Interviewer: A methionine sits in a loop at the binding site of this target, the peptide methionine sulfoxide reductase MsrB. Here is the target sequence: MSSSDRNDSRTDIVSRSDDKWREQLTPEQYRVCRQQGTEPPFTGALYHCKEKGEYHCSCCHQPLFSSEAKYDSGSGWPSYWQPLSDDAVTTEYDASHGMVRVEVKCARCQAHLGHVFPDGPQPTGMRYCINSVALSFVPPEQ

And the starting minibinder: RIRYLLRIRREPAEGVVVIAAEILREAPDGPRVIDYAVAIRRDEDEAIRDALRFAREWLEEFEAQ

Predicted starting complex, target first:
């Protein structure tokens, strides 16, 4: 009844209906970002991208990852050893159905991005394994 | 074609059974984990069934041509 009013402190949240997301996104973007799908490995347009710049959420366009944190994991998905900021993504522990993985979501619009694993390189030891279709590459501004 | 390997690994745990299901791909420097999940159950047979179901579903989705 009143709890949502007390939690309106974050002004950068993006919330849209599923119908509006479906109108805005390609079918594959919608399936992955809004329905928690996973793109096939080695097929994503950004898997081999080595250009300097940023990776932004395909849904809400907020910056999520830097090319400086991107590395070649060999996994078949774009991989990052950290997000751009502590507030760019959220993680959710999912233990339902007896299986456990850590989902990574866009903190602004809750898009499903992928998963995070503790088998990554220094300095963080983390591998953020992110669907290419959930990202848009943005080159640096001049 | 990409070939995937499955590795099932029991982790030490007290009071529960923890089984990791790891999907690996061959690479020039040896097999590499590309995806995994962990089954946590009180019963080992249940944990193994969950792990194998994850791997079967993964392969059906991504190994199909």
């Amino acid at each position: 009844m009143s709890s949502s009013d007390r939690n309106d402190s974050r002004t950068d949240i993006v919330s849209r209906s599923d119908d509006k997301w479906r109108e805005q996104l390609t079918p594959e973007q919608y399936r992955v970002c809004r329905q928690q799908g996973t793109e096939p490995p080695f097929t994503g347009a950004l898997y081999h991208c080595k250009e300097k710049g940023e990776y932004h959420c395909s849904c809400c366009h907020q910056p999520l990852f830097s090319s400086e944190a991107k590395y070649d994991s060999g996994s078949g998905w774009p991989s990052y050893w950290q997000p751009l900021s502590d507030d760019a993504v959220t993680t959710e522990y999912d233990a339902s159905h007896g299986m456990v993985r850590v989902e990574v979501k866009c903190a602004r619009c809750q898009a499903h991005l992928g998963h995070v694993f503790p088998d990554g390189p220094q300095p963080t030891g983390m591998r953020y394994c992110i669907n290419s279709v959930a990202l848009s590459f943005v080159p640096p501004e001049q | 074609r990409i070939r995937y390997l499955l590795r099932i690994r029991r982790e030490p745990a007290e009071g529960v059974v923890v089984i990791a299901a790891e999907i690996l791909r061959e690479a020039p420097d040896g097999p590499r984990v590309i995806d995994y999940a962990v089954a946590i159950r009180r019963d080992e047979d249940e944990a193994i069934r969950d792990a194998l179901r994850f791997a079967r579903e993964w392969l059906e989705e991504f190994e199909a041509q």

How do they meet?

Designer: The structures and outcomes here all come from computation, and none is an experimental measurement. That methionine is the target's Met99. The binder's third strand runs past it, forming backbone hydrogen bonds with the target's Gly98 and Val100, while the binder's helix reaches both Met99 and a target loop containing Pro40, Pro41 and Phe42. Each mutant is compared with the incumbent, the best design so far.

Interviewer: Take I34M. The binder's Ile34, on the third strand, touches the target's Ser75 and makes a backbone hydrogen bond to Arg127.

Designer: The mutant is predicted to bind more tightly and becomes the incumbent. Met34 loses that bond but reaches the target's Pro41, Phe42 and Trp77 as well as Ser75. Its long, flexible side chain probably suits this largely hydrophobic pocket, even though the binder's Glu22 now lies near the target's like-charged Asp119.

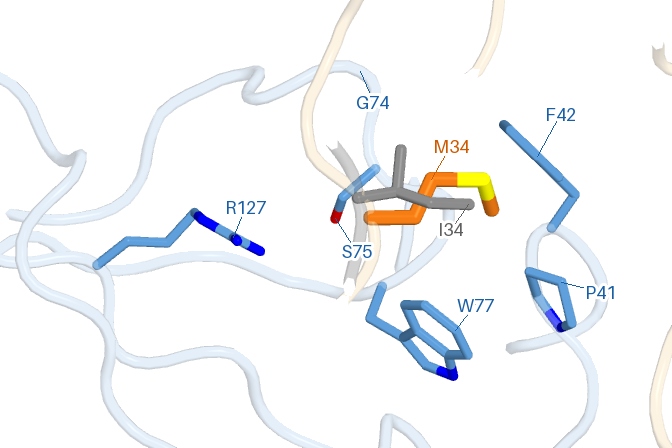
I34M beside Pro41, Phe42, Ser75 and Trp77, with the old side chain gray, the new one orange and target residues blue. Throughout, dashed lines are the polar contacts of just the one model drawn; a bond that most other predictions lack is treated as absent in the text.

Interviewer: What about A39I, where the same strand's alanine rests against the target's Met99?

Designer: It scores far below the incumbent, and no reliable binding arrangement emerges. There may be too little room for a branched side chain beside Met99.

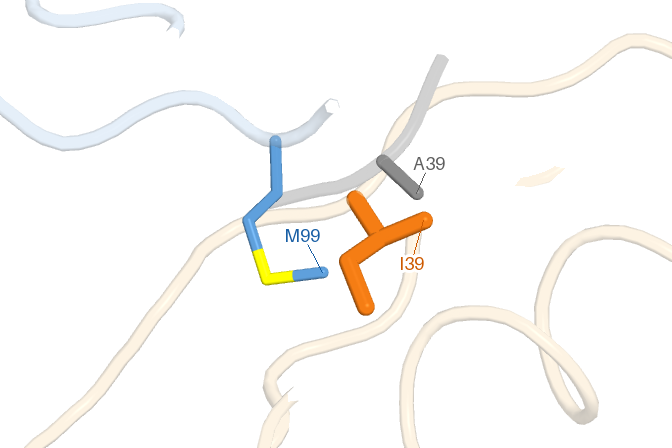
A39I with the target's Met99.

Interviewer: The binder's Val38 pairs its backbone with the target's Val100. What does V38M do?

Designer: It scores about level, so valine stays. The hydrogen bond survives, and the binder's Ile40 gains contact with Val100. A backbone interaction plausibly tolerates this change of side chain.

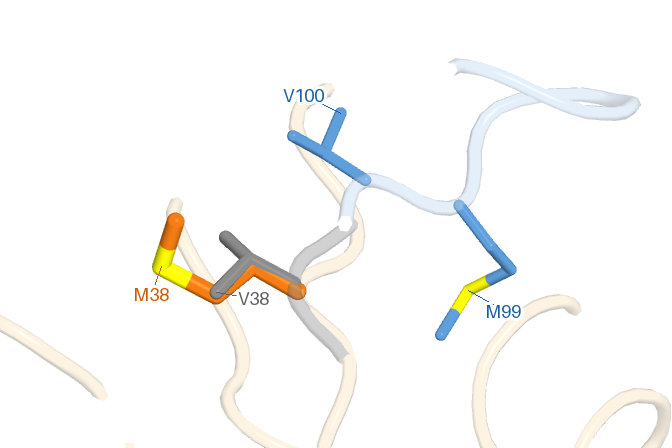
V38M with the target's Met99 and Val100.

Interviewer: And A37L? The binder's Ala37 lies against the target's Met99 and Arg101.

Designer: That mutant underperforms badly in silico, with its placement on the target uncertain. Leucine likely crowds a spot where the two backbones need to come close.

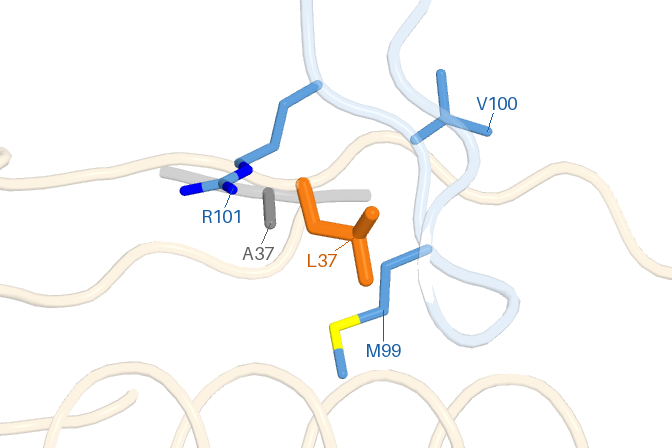
A37L with the target's Met99, Val100 and Arg101.

Interviewer: On the binder's helix, Phe62 touches the target's Thr38, Pro40 and Pro41. How does F62Y fare?

Designer: It is predicted to bind more weakly. Tyr62 keeps the prolines but loses Thr38, and the binder's Ile2 loses the target's Phe42. The added hydroxyl may shift the ring on this mostly nonpolar surface.

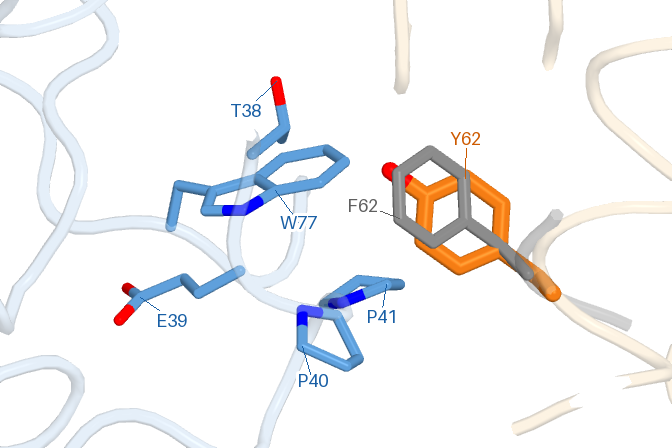
F62Y with the target's Thr38, Pro40 and Pro41.

Interviewer: Consider R25L, on the binder's second strand. Arg25 contacts the target's Phe42 and hydrogen-bonds to the backbone of Gly74.

Designer: The mutant scores far below the incumbent and has no dependable docking position. Leucine cannot make that hydrogen bond, but whether this explains the drop is unclear.

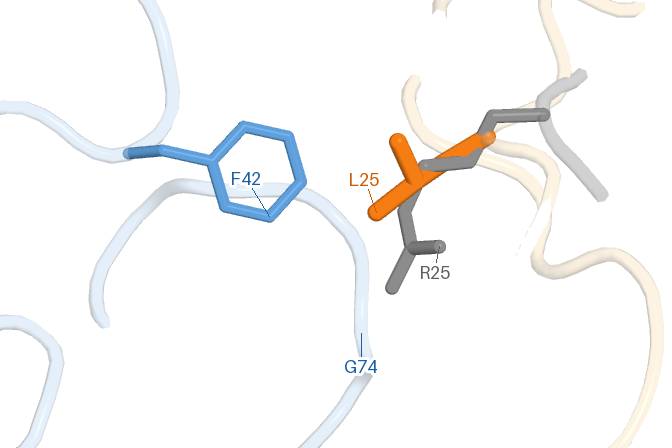
R25L, laid onto the earlier design's pose, with the target's Phe42 and Gly74.

Interviewer: R32N and V33I come together on the third strand. Arg32 hydrogen-bonds to the backbone of the target's Ser73 and touches Gly74, while Val33 only grazes Ser75, Asp119 and Arg127.

Designer: The pair is predicted to bind much more weakly, and the complex is poorly defined. Asparagine may be too short to reach Ser73, or isoleucine may crowd its neighbors. Their effects cannot be separated.

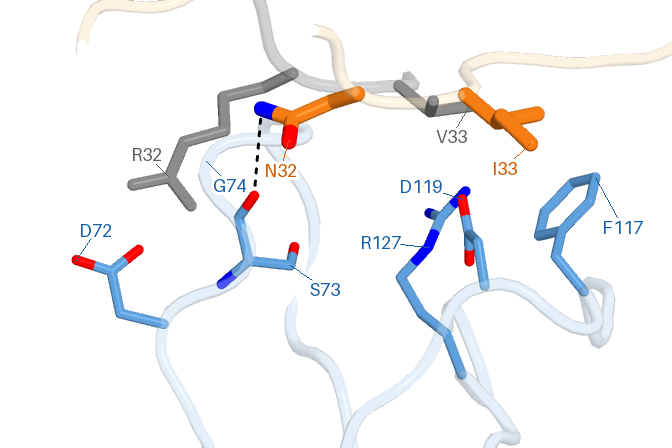
R32N and V33I with the target's Ser73, Gly74, Asp119 and Arg127.

Interviewer: What happens with M34F, given the binder methionine's contacts with Pro41, Phe42, Ser75 and Trp77?

Designer: It underperforms heavily in silico, without a trustworthy bound structure. Phenylalanine is hydrophobic too, but its broad, rigid ring probably cannot fit where methionine bends into place.

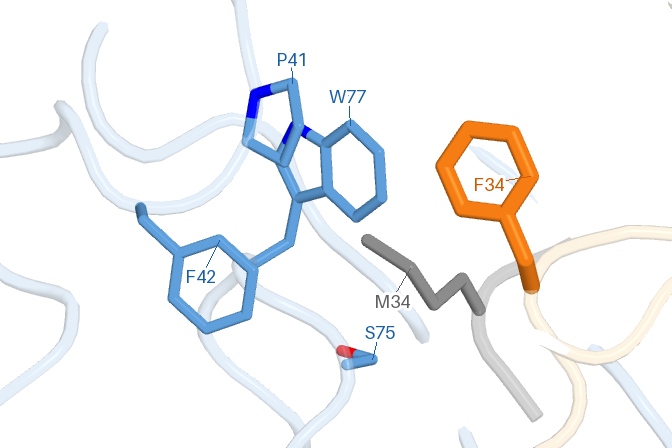
M34F with the target's Pro41, Phe42, Ser75 and Trp77.

Interviewer: Further along that strand, Tyr36 lies against the target's Phe117 and Pro118. What of Y36R?

Designer: This mutant scores far above the incumbent and replaces it. Arg36 keeps the Phe117 contact and gives up Pro118, while the binder's Met34 gains the backbone hydrogen bond to Arg127. Removing the ring may let the strand settle better. The target's acidic Asp119 is nearby, but no salt bridge appears.

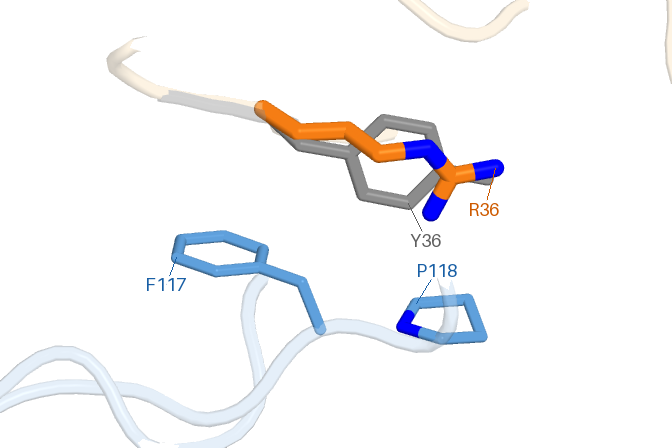
Y36R with the target's Phe117 and Pro118.

Interviewer: Now M34Q, with the binder's Met34 both occupying its pocket and bonded to Arg127.

Designer: The prediction is much weaker binding, with no well-supported geometry. Glutamine has roughly methionine's length, so the likely problem is a polar amide among the target's Pro41, Phe42 and Trp77.

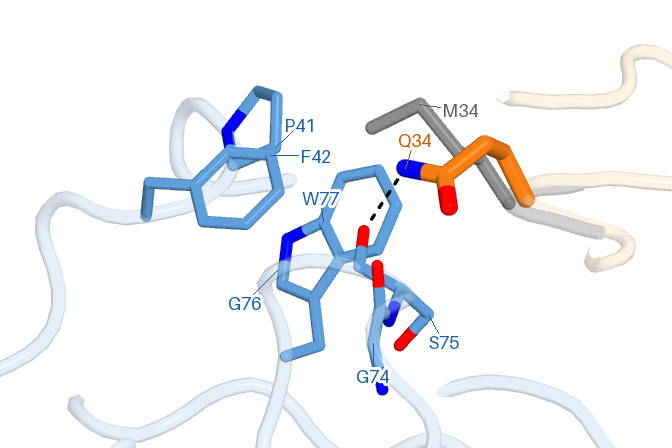
M34Q with the target's Pro41, Phe42, Ser75 and Trp77.

Interviewer: A37G removes the binder methyl group that touches Met99 and Arg101. What follows?

Designer: It performs about the same in silico, and alanine stays. Gly37 hardly reaches the target. The binder's Arg36 gains a salt bridge with Asp119, but Met34 loses its Arg127 bond and Ala39 loses Met99. Those changes may cancel, and smallness seems to matter more than the methyl itself.

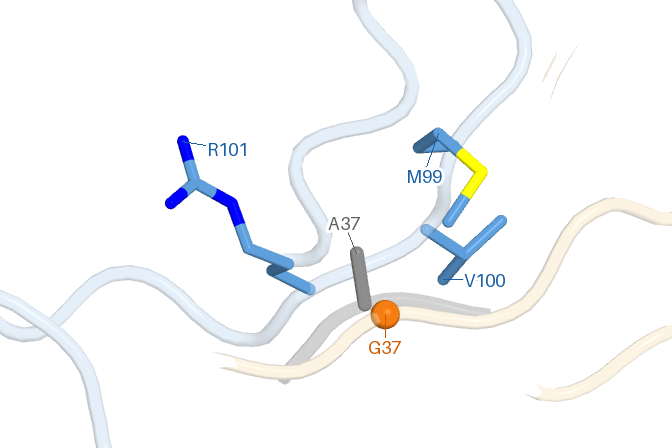
A37G with the target's Met99, Val100 and Arg101.

Interviewer: How about R25T? The binder's Arg25 now touches both Phe42 and Gly74, and still bonds to the Gly74 backbone.

Designer: Predicted binding is essentially unchanged, so arginine remains. Thr25 only brushes those target residues, making the hydrogen bond look dispensable here. The contacts don't explain why threonine is tolerated when leucine is not, and the two mutants come from different incumbents.

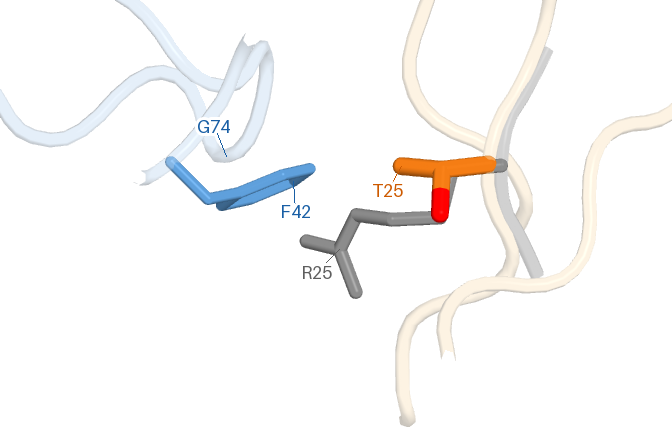
R25T with the target's Phe42 and Gly74.

Interviewer: The binder's Phe54 meets the target's Met99 from the helix. What does F54L give?

Designer: It scores far below the incumbent, and the binder finds no convincing position. Methionine often interacts well with aromatic rings, and the smaller leucine may leave Met99 poorly covered or loosen the binder's own core.

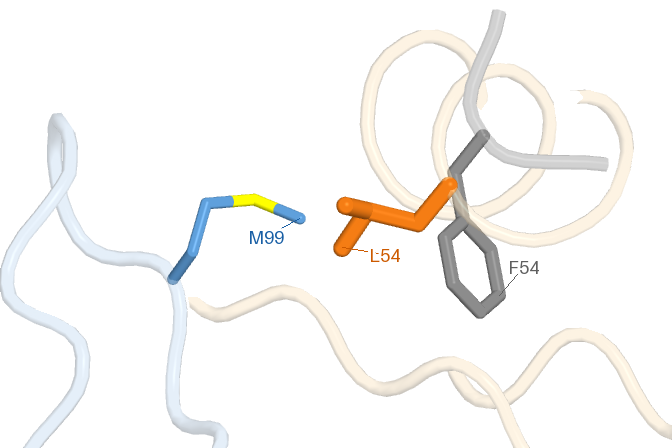
F54L with the target's Met99.

Interviewer: Then F54W with E63G. Phe54 contacts Met99, while Glu63, in the binder's tail, has no lasting target contact.

Designer: Together they outperform the incumbent in silico, and both are carried forward. Trp54 still lies against Met99, and Gly63 makes no lasting contact either. A broader ring could cover the methionine better, but neither mutation appears alone, so the credit stays with the pair.

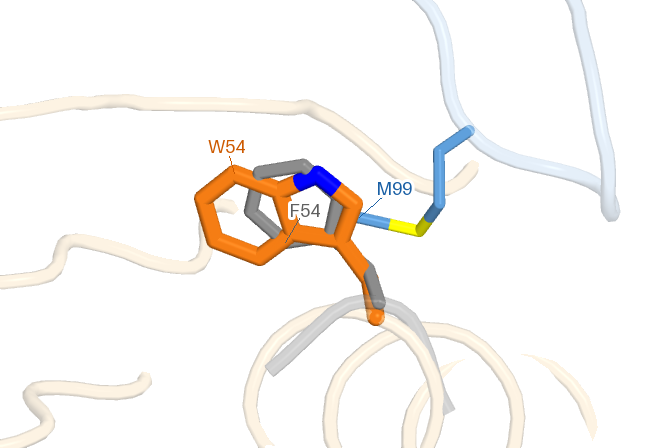
F54W with the target's Met99.

Interviewer: And M34L, replacing the binder methionine that touches Pro41, Phe42, Ser75 and Trp77 and bonds to Arg127?

Designer: The two score about equally, and methionine is retained. Leu34 keeps Phe42, Ser75 and the backbone bond but loses Pro41 and Trp77. Elsewhere, the binder's Arg25 gains contact with Gly74, and its Gln65 with Pro41. Leucine apparently offers an adequate nonpolar fit.

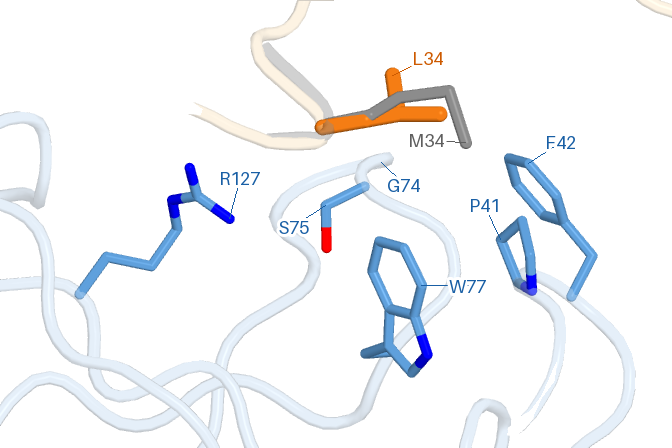
M34L with the target's Pro41, Phe42, Ser75 and Trp77.

Interviewer: A64D puts a charge in the binder's tail, where Ala64 has no persistent contact with the target.

Designer: It is predicted to bind about as tightly and is not adopted. Asp64 also stays clear of the target, which probably explains the indifference, although the binder's Gln65 picks up Pro41.

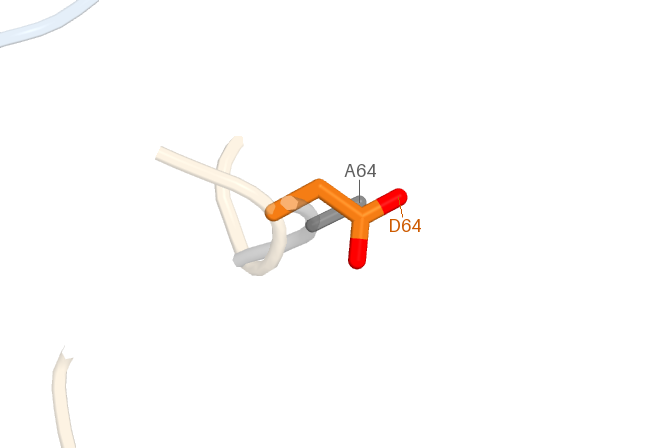
A64D, with no target residue close enough to be drawn.

Interviewer: What about R36I, where the binder's arginine rests against the target's Phe117?

Designer: That scores above the incumbent and takes its place. Ile36 touches both Phe117 and Asp119. The binder's Arg41 gains a hydrogen bond to the backbone of Gly98, and its Glu22 is no longer close to Asp119. Positive charge is evidently unnecessary here. A compact side chain that favors strands may fit better than either arginine or tyrosine.

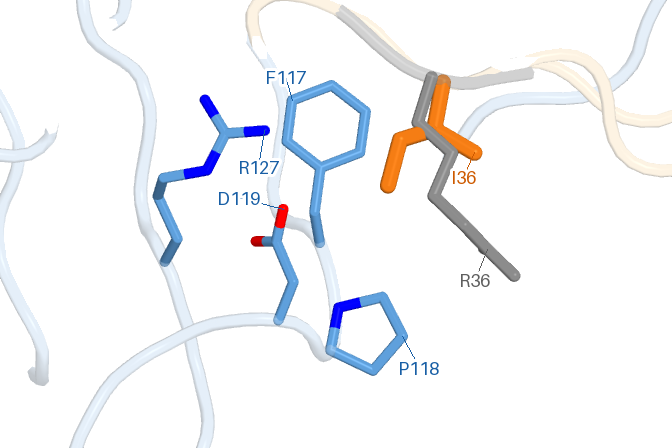
R36I with the target's Phe117, Pro118, Asp119 and Arg127.

Interviewer: How does A37L behave in this incumbent, where the binder's Ala37 still touches Met99 and Arg101?

Designer: Again it is predicted to bind far more weakly. Leu37 contacts the target's Val100 instead. The binder's Ile2 loses Phe42, and its Arg25 and Arg32 lose their hydrogen bonds to Gly74 and Ser73. Such distant losses suggest that the extra bulk displaces the whole binder.

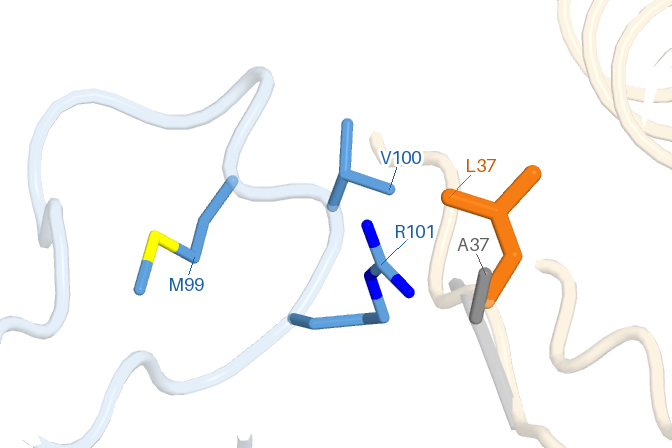
A37L in this incumbent, with the target's Met99, Val100 and Arg101.

Interviewer: Which design comes out best overall?

Designer: The one carrying I34M, Y36I by way of arginine, F54W and E63G. It scores far above the starting design, with a confidently predicted interface. Its sequence is: RIRYLLRIRREPAEGVVVIAAEILREAPDGPRVMDIAVAIRRDEDEAIRDALRWAREWLEEFGAQ

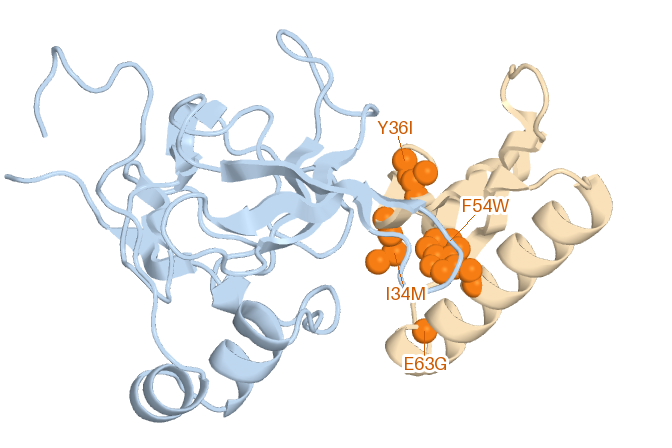
The final complex, with the target pale blue, the binder pale orange and side chains that differ from the start as orange spheres.

Interviewer: So what does this target want from a binder?

Designer: The predictions favor a strand whose backbone pairs with the target's Val100, with small residues at binder positions 37 and 39 beside Met99. They favor methionine or leucine at 34 for the pocket by Phe42, and isoleucine at 36 against Phe117. The best design also keeps a salt bridge from its Asp35 to the target's Arg101, and hydrogen bonds from its Arg25, Arg32 and Arg41 to the target's backbone, though threonine can serve at 25.

On the helix, the predictions favor an aromatic ring at 54 over Met99 and phenylalanine at 62 against the target's prolines, with the binder's Trp58 meeting Trp77 in the final model. They disfavor added bulk at 37 or 39, phenylalanine or glutamine at 34, leucine at 25 or 54, tyrosine at 36 or 62, and R32N combined with V33I.